Reshaping a nanobody against GlpE

The target is GlpE, a thiosulfate sulfurtransferase from Psychromonas.

Target sequence: MSTFKLIEIAETKQRLQSEEAILVDTRDQQSFAADHVKGAFNLNNDTLKEFVDAVEFETPVFVVCYHGNSSKGVAQYLAEQGYEDTYSVEGGMTLWRELFPVESEAKL

Starting nanobody: QLQLVESGGGLVQAGGSMRLSCAASGTIFLLTVGWHRQAPGKQRELVAKIFTVFPTYDDSVKGRFTISRDNTKNTVYLQMNSLKVEDTAVYYCAASYRRYSSEAYWGQGTQVTVSS

Predicted complex (target, then binder):
Amino acid sequence: MSTFKLIEIAETKQRLQSEEAILVDTRDQQSFAADHVKGAFNLNNDTLKEFVDAVEFETPVFVVCYHGNSSKGVAQYLAEQGYEDTYSVEGGMTLWRELFPVESEAKL
Amino acid sequence: QLQLVESGGGLVQAGGSMRLSCAASGTIFLLTVGWHRQAPGKQRELVAKIFTVFPTYDDSVKGRFTISRDNTKNTVYLQMNSLKVEDTAVYYCAASYRRYSSEAYWGQGTQVTVSS
Repeated sequence: MSTFKLIEIAETKQRLQSEEAILVDTRDQQSFAADHVKGAFNLNNDTLKEFVDAVEFETPVFVVCYHGNSSKGVAQYLAEQGYEDTYSVEGGMTLWRELFPVESEAKL
Repeated sequence: QLQLVESGGGLVQAGGSMRLSCAASGTIFLLTVGWHRQAPGKQRELVAKIFTVFPTYDDSVKGRFTISRDNTKNTVYLQMNSLKVEDTAVYYCAASYRRYSSEAYWGQGTQVTVSS
């Protein structure tokens, strides 16, 4: 059975900066626009097809949400779709923004 | 079809700096975007590429060139510092899907000329 792994924020940041990997953010669009990790992709039902069409199954995928709970379900879903190296980020954006810089969209 | 438009090229003295821009007609966020260059009589070669936040550079430009992106403008940049005469080339922006050997999208190119 394909399944996801757990990962801590600091290791996620390290891997994003050292290999071809992607962070997906499953929060609503307003929360994403207000703050997000640089380079994160806002993944939802409207953007899922774009993601699957563009991102190879071998690409490591880290999934972040608000607190690290709902990201487990999304990470599991992606693993079942064929992504070979998927993670749920513990602590979510609530913890991430306390530890490291985040971005916001300019027009907000 | 995705269209890429380069800008920022021109004439510059050796040791100088220049920034190239590649504006895309649609989202390039999930693509690998890069810069290639072709000097007169040479084959086109990769200069730099970026996937999400992870850049890769040709050894000849490491420490001098920086690739970056602005996803809100669908634009990728190449900051070129400490320019040398051998950097003279037409610079092309390219974007590609990594899945299943996807074909790349190419810009028209912008001339960079470095004079001694």

The site spans target residues L16 to I22, K38 to F41 and E50 to T59, mixing acidic side chains, nonpolar ones and accessible backbone. Both chains are numbered sequentially, without an antibody numbering scheme. Every structure and binding effect here is inferred by computation, not observed. Each mutant is built from and compared with the working design, the best so far. Residues belong to the nanobody unless marked as the target's.

What does F29Q+F51E+V53L do? In CDR1, F29 rests on target F41. In CDR2, F51 touches target E20, A21 and T59, and V53 meets target L16 and K38.

Prediction: Predicted affinity falls sharply, and the model finds no reliable placement for the nanobody. A carboxylate beside target E20 and a lost ring contact are plausible causes, though the swaps cannot be separated.

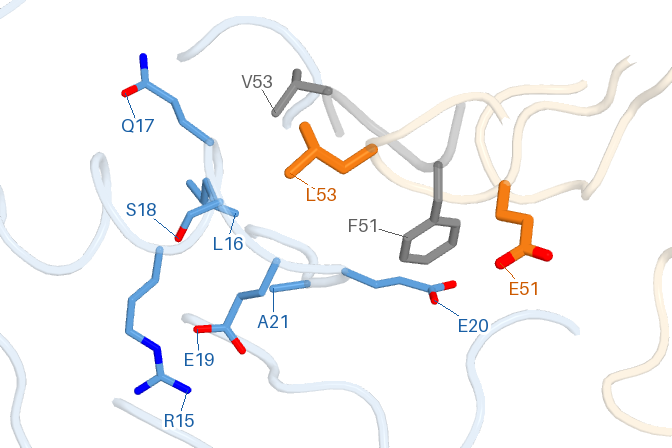
V53L and F51E near target L16, E20 and A21, with old side chains gray, new ones orange and target residues blue. Throughout, dashed lines are the polar contacts of just the one model drawn; only those that persist from model to model count as bonds in the text.

How does L30I+F51R+Y97S fare? L30 in CDR1 sits among target F41, E50, F51 and A54. The nanobody's own F51 lies against target E20, A21 and T59, and Y97 in CDR3 touches target A54.

Prediction: This mutant is far less likely to bind, by the model, and its position is uncertain. Arginine might complement target E20, but giving up two rings while reshaping L30 probably costs too much nonpolar packing.

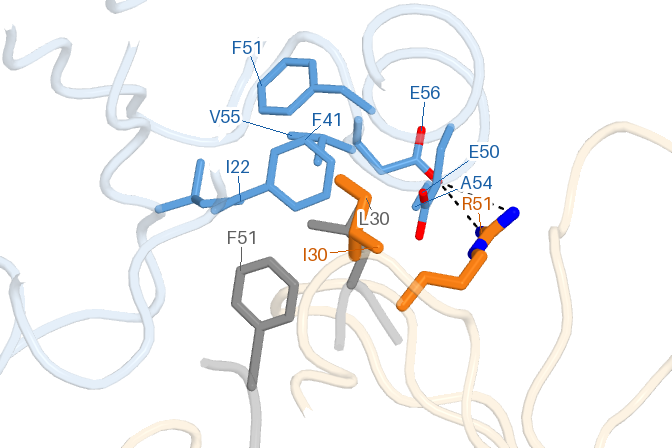
L30I and F51R near target I22, F41, E50 and A54.

What follows from T52N+R98S+R99Q? T52 in CDR2 hydrogen-bonds to the backbone of target A21. In CDR3, R98 forms salt bridges with target E20 and E56, and R99 hydrogen-bonds to the backbone of target V55.

Prediction: Predicted binding is much weaker, with no dependable complex. The neutral replacements cannot form salt bridges and may have the wrong reach for those backbone groups.

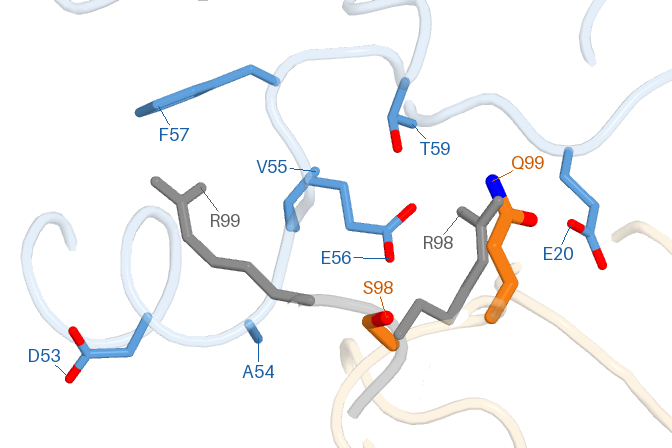
R99Q and R98S, overlaid on the earlier pose, near target E20, V55 and E56.

And F29I+T52E+R98K? F29 contacts target F41, T52 lies against target A21 and I22, and R98 pairs with target E20 and E56.

Prediction: Predicted affinity decreases steeply, and no trustworthy arrangement emerges. Lysine keeps the positive charge, so that alone does not suffice. Glutamate may be too large or too acidic for position 52.

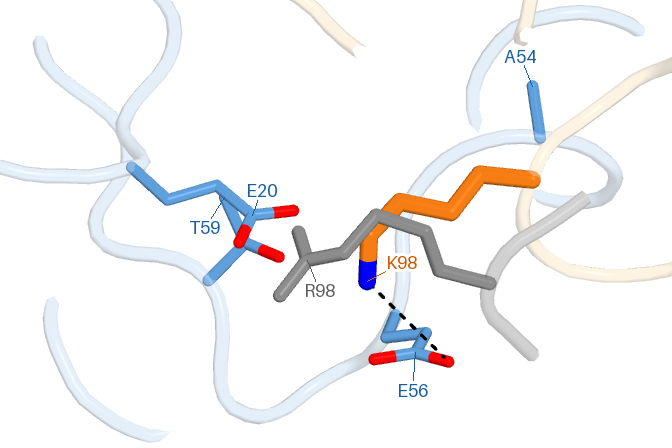
R98K near target E20, A54, E56 and T59.

What about T52S+P55T in CDR2? T52 bonds to the backbone of target A21 and touches target I22, while P55 has no lasting target contact.

Prediction: Predicted affinity rises, and both swaps enter the working design. S52 only grazes target A21, I22 and G39, T55 makes no lasting contact, and F54 loses target Q17. These contacts do not explain the gain.

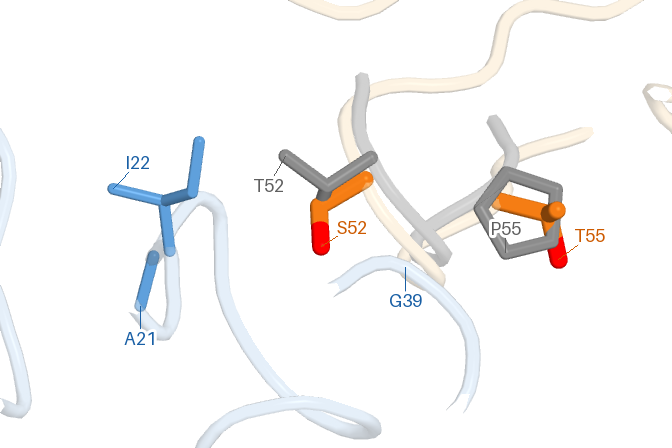
T52S and P55T with target A21, I22 and G39.

How does F29V+F51Y+S101K compare? F29 leans on target F41, and the nanobody's F51 now meets target E20, A21, I22 and T59. S101 in CDR3 has no regular partner on the target.

Prediction: Predicted binding is stronger, and all three swaps are kept. V29 still touches target F41, Y51 retains target E20 and A21, and K101 makes no stable contact. Added positive charge may suit this acidic site, but no swap can be credited alone.

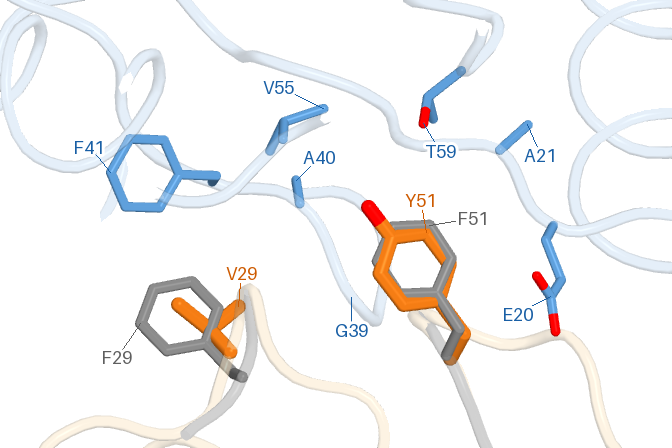
F51Y and F29V near target E20, A21 and F41.

What happens with T32V+Y97T+R98L? T32 in CDR1 has no consistent target contact, and Y97 touches target A54. R98 bridges to target E20 and E56 and hydrogen-bonds to target T59.

Prediction: Predicted affinity increases, making this the working design. V32 stays out of contact, T97 keeps target A54, and L98 lies against target E56 and T59. The backbones of L98 and R99 both hydrogen-bond to that of target A54, although R99 lets go of target E56. K101 now pairs with target E20, and Y51 regains target I22. Backbone pairing and a relocated salt bridge may more than repay the lost arginine.

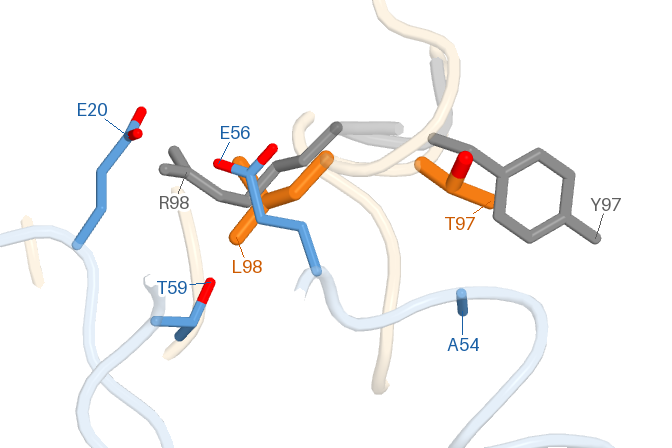
R98L and Y97T near target E20, A54, E56 and T59.

What does F54K+L98R+Y100S do? F54 in CDR2 covers target S18, E19 and E20. L98 bonds to the backbone of target A54 and touches target E56 and T59, while Y100 skims target D53.

Prediction: The mutant is less likely to bind, by the model. K54 keeps the same neighbors without gaining a salt bridge, and S100 has no lasting contact. R98 lacks the backbone bond and pairs with target E20 as K101 releases it, so the added charges seem merely to trade one bridge for another.

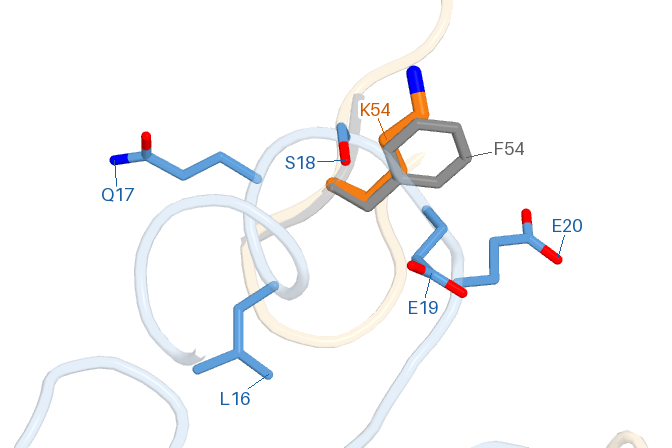
F54K beside target S18, E19 and E20.

Where does V29I+Y51F+S52G lead? V29 touches target F41, Y51 rests on target E20, A21 and I22, and S52 brushes target A21, I22 and G39.

Prediction: Predicted affinity falls a long way. I29 and the new F51 keep those partners, G52 loses its light contacts, and L98 shifts from target E56 to target E20. Glycine may loosen CDR2, but these modest changes hardly explain so large a drop.

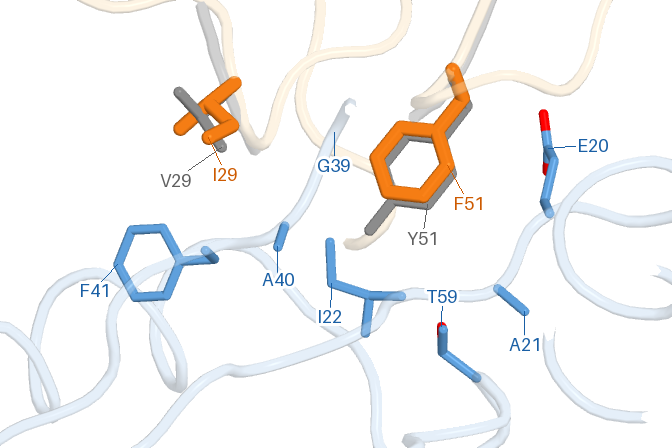
Y51F and V29I near target E20, A21, I22 and F41.

How about F54K+T97I+L98R? F54 lies along target S18 to E20, T97 touches target A54, and L98 engages target A54, E56 and T59.

Prediction: Predicted binding is weaker. K54 and I97 retain their neighbors, and R98 bridges to target E20 and E56. However, both backbone bonds to target A54 disappear, along with the K101 salt bridge, suggesting that arginine's ion pairs do not make up for that arrangement.

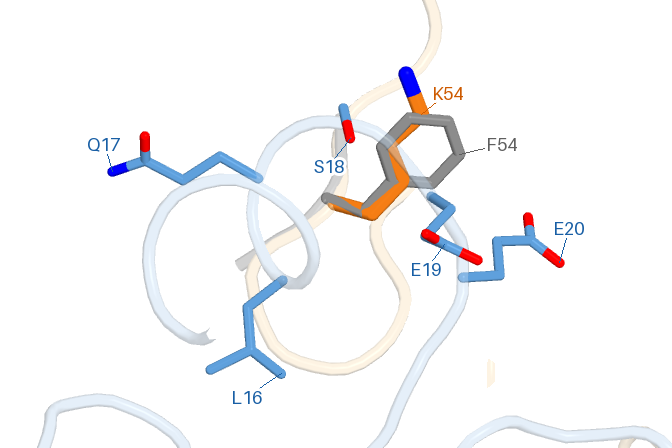
F54K alongside target L16 to E20.

What comes of Y51F+S52A, which removes two hydroxyls? Y51 sits against target E20, A21 and I22, and S52 lightly meets target A21, I22 and G39.

Prediction: Predicted affinity decreases. Both positions keep their contacts, though L30 loses target I22. The hydroxyls may help with solvation or loop shape, but the contacts offer no clear cause.

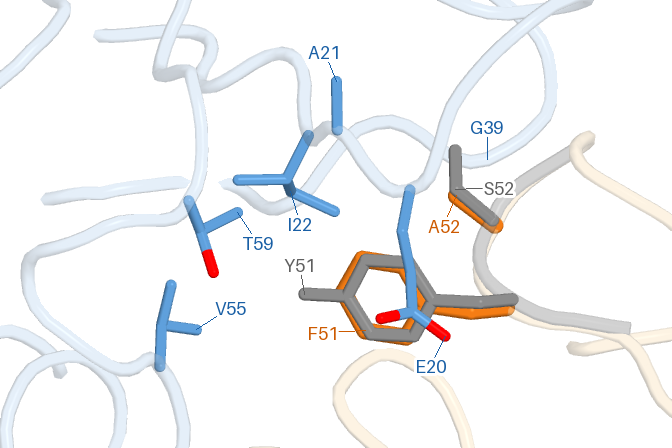
Y51F and S52A near target E20, A21, I22 and G39.

What is the effect of V29I+L30I+Y51F? V29 meets target F41, L30 nestles among target I22, F41, E50, F51 and A54, and Y51 contacts target E20 to I22.

Prediction: By the model, binding becomes much less likely. I29 adds target G39, I30 exchanges target I22 for target V55, and the new F51 adds target T59, while K101 loses its salt bridge. The isoleucines may shift how the nanobody sits, and extra contacts need not mean a better fit.

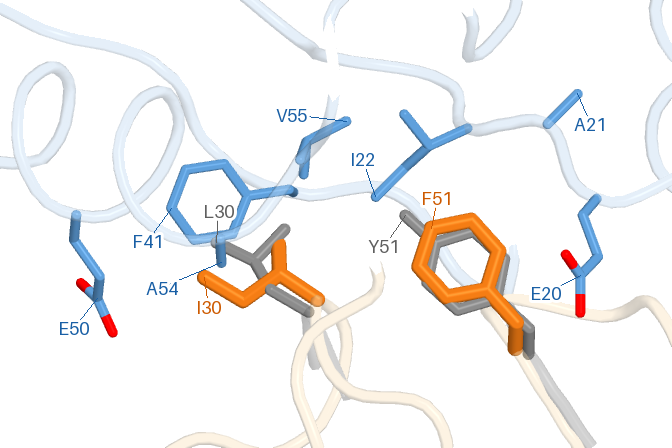
L30I and Y51F near target I22, F41, A54 and V55.

What does L30K+T97R+Y100A bring? L30 occupies the patch around target I22, F41 and F51, T97 touches target A54, and Y100 grazes target D53.

Prediction: Predicted affinity falls steeply, leaving no credible bound position. Despite nearby target E50, lysine at 30 probably suffers among mostly nonpolar neighbors, though the other swaps may contribute.

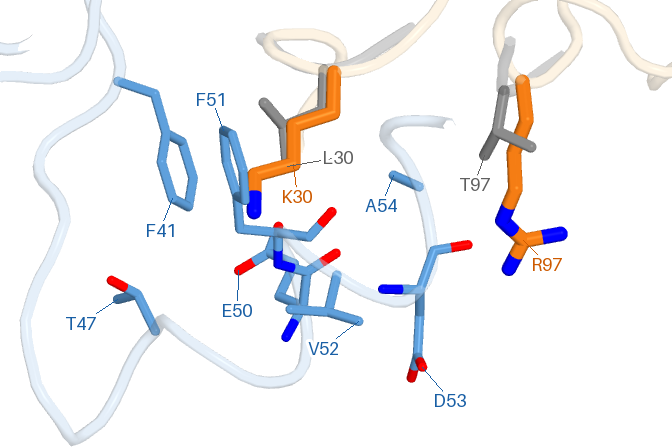
L30K and T97R, overlaid on the earlier pose, near target F41, E50, F51 and A54.

And T27N+L30K, both in CDR1? T27 just reaches target E50, and L30 contacts target I22, F41, E50, F51 and A54.

Prediction: Predicted binding is again far weaker, and the placement unreliable. L30K is common to both mutants, which supports a penalty for burying charge here without proving it.

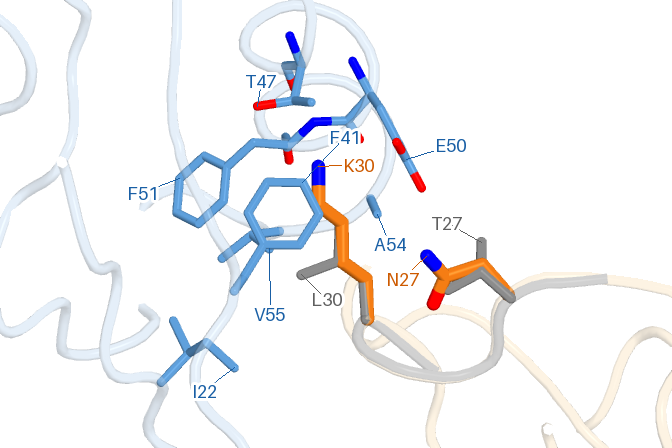
L30K and T27N, overlaid on the earlier pose, near target I22, F41 and E50.

How does S52T+F54Y fare? S52 skims target A21, I22 and G39, and F54 rests on target S18 to E20.

Prediction: Predicted affinity is essentially unchanged, so the working design stays. T52 recovers the hydrogen bond to the backbone of target A21, Y54 keeps the ring's contacts, and L30 loses target I22. Threonine appears acceptable, hinting that P55T mattered in the earlier gain.

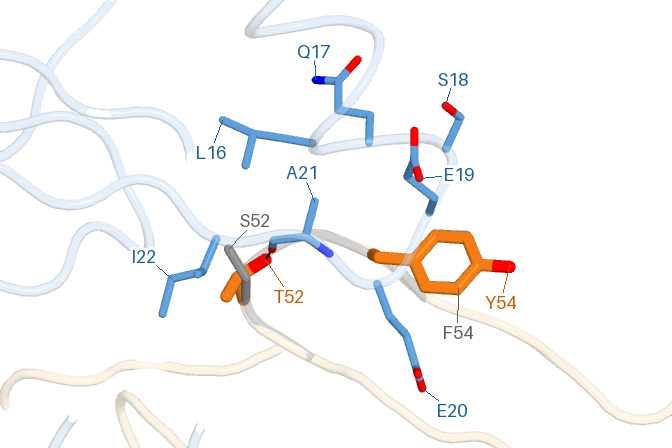
F54Y and S52T beside target S18 to I22.

What if Y51F+F54Y exchanges the two aromatic residues? Y51 touches target E20 to I22, and F54 touches target S18 to E20.

Prediction: Predicted binding holds about level, and neither swap is adopted. Both rings keep their partners, and L98 also reaches target E20. Unless the swaps offset each other, Y51F is tolerated, pointing to its companions as the cause of earlier losses.

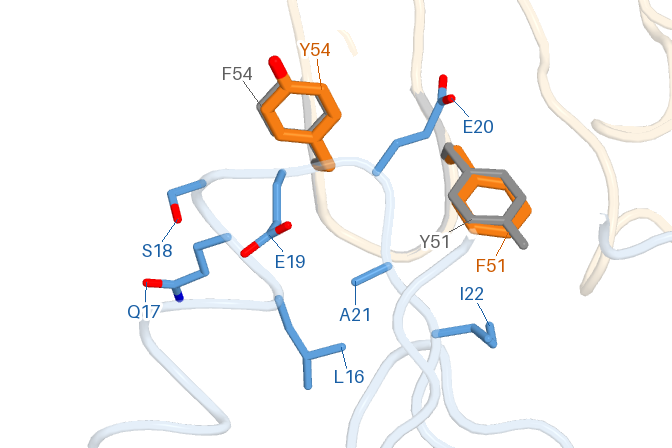
F54Y and Y51F beside target S18 to I22.

What results from F54P+L98R+Y100D? F54 covers target S18 to E20, L98 engages target A54, E56 and T59, and Y100 brushes target D53.

Prediction: Predicted affinity decreases greatly. P54 meets target Q17 and E19, R98 keeps only the backbone bond, and D100 has no lasting contact. Y51 loses target A21 and I22, and K49 loses a salt bridge to target E20. Proline may distort CDR2, and the acidic surface may repel aspartate.

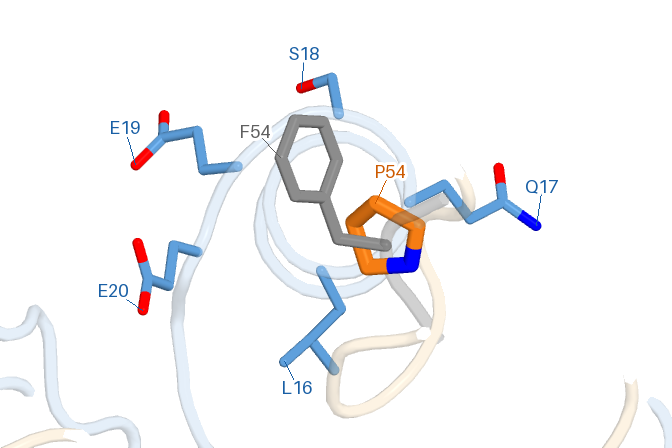
F54P beside target Q17, S18, E19 and E20.

What does S52T+F54K+L98R do? S52 grazes target A21, I22 and G39, F54 lies on target S18 to E20, and L98 contacts target A54, E56 and T59.

Prediction: This mutant is less likely to bind, by the model. T52 bonds to target A21, K54 keeps its neighbors, and R98 bridges to target E20 and E56. Yet the backbone pairing with target A54 is lost, and L30 and Y51 both leave target I22. Every mutant combining F54K and L98R loses ground, though neither swap is tested alone.

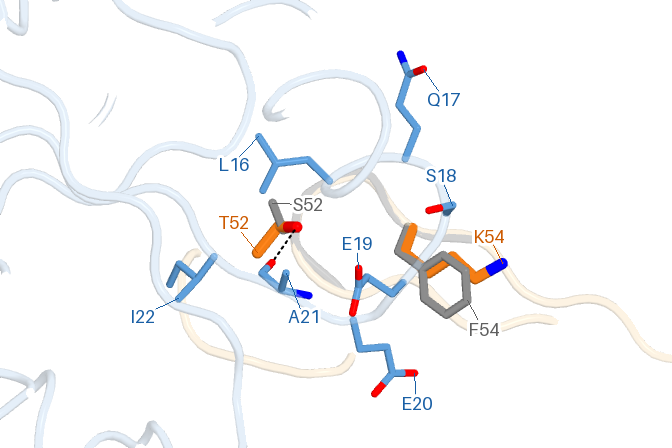
F54K and S52T beside target S18 to I22.

The best design overall carries F29V+T32V+F51Y+T52S+P55T+Y97T+R98L+S101K, and its predicted binding is far stronger than the starting nanobody's, with a confidently modelled interface.

Final sequence: QLQLVESGGGLVQAGGSMRLSCAASGTIVLLVVGWHRQAPGKQRELVAKIYSVFTTYDDSVKGRFTISRDNTKNTVYLQMNSLKVEDTAVYYCAASTLRYKSEAYWGQGTQVTVSS

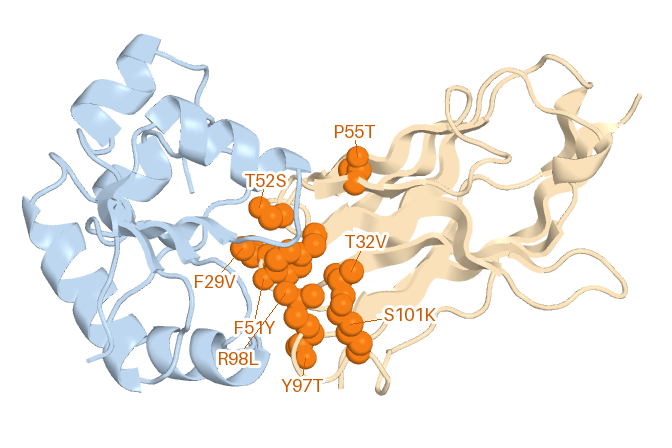
The whole final complex, with the target pale blue, the nanobody pale orange and side chains that differ from the start as orange spheres.

Against this target, the predictions favor nonpolar CDR1 residues around target F41: valine at 29 and leucine at 30. In CDR2 they favor phenylalanine or tyrosine at 51 and 54, lying along target S18 to I22, with serine or threonine at 52 and V53 against target L16, Q17 and K38. In CDR3 they favor T97 and L98, with L98 and R99 bonding to the backbone of target A54. Positive charge fits at K49 and K101, which pair with target E20. V32 and T55 accompany gains without lasting target contacts.

The predictions disfavor mutants with isoleucine at 29 or 30, charge at 30, 51 or 52, glycine or alanine at 52, or lysine or proline at 54 together with arginine at 98. Because the swaps come in groups, these preferences are inferences. Acidic as the site is, the predictions favor preserving nonpolar fit and backbone hydrogen bonds over adding positive charge at their expense.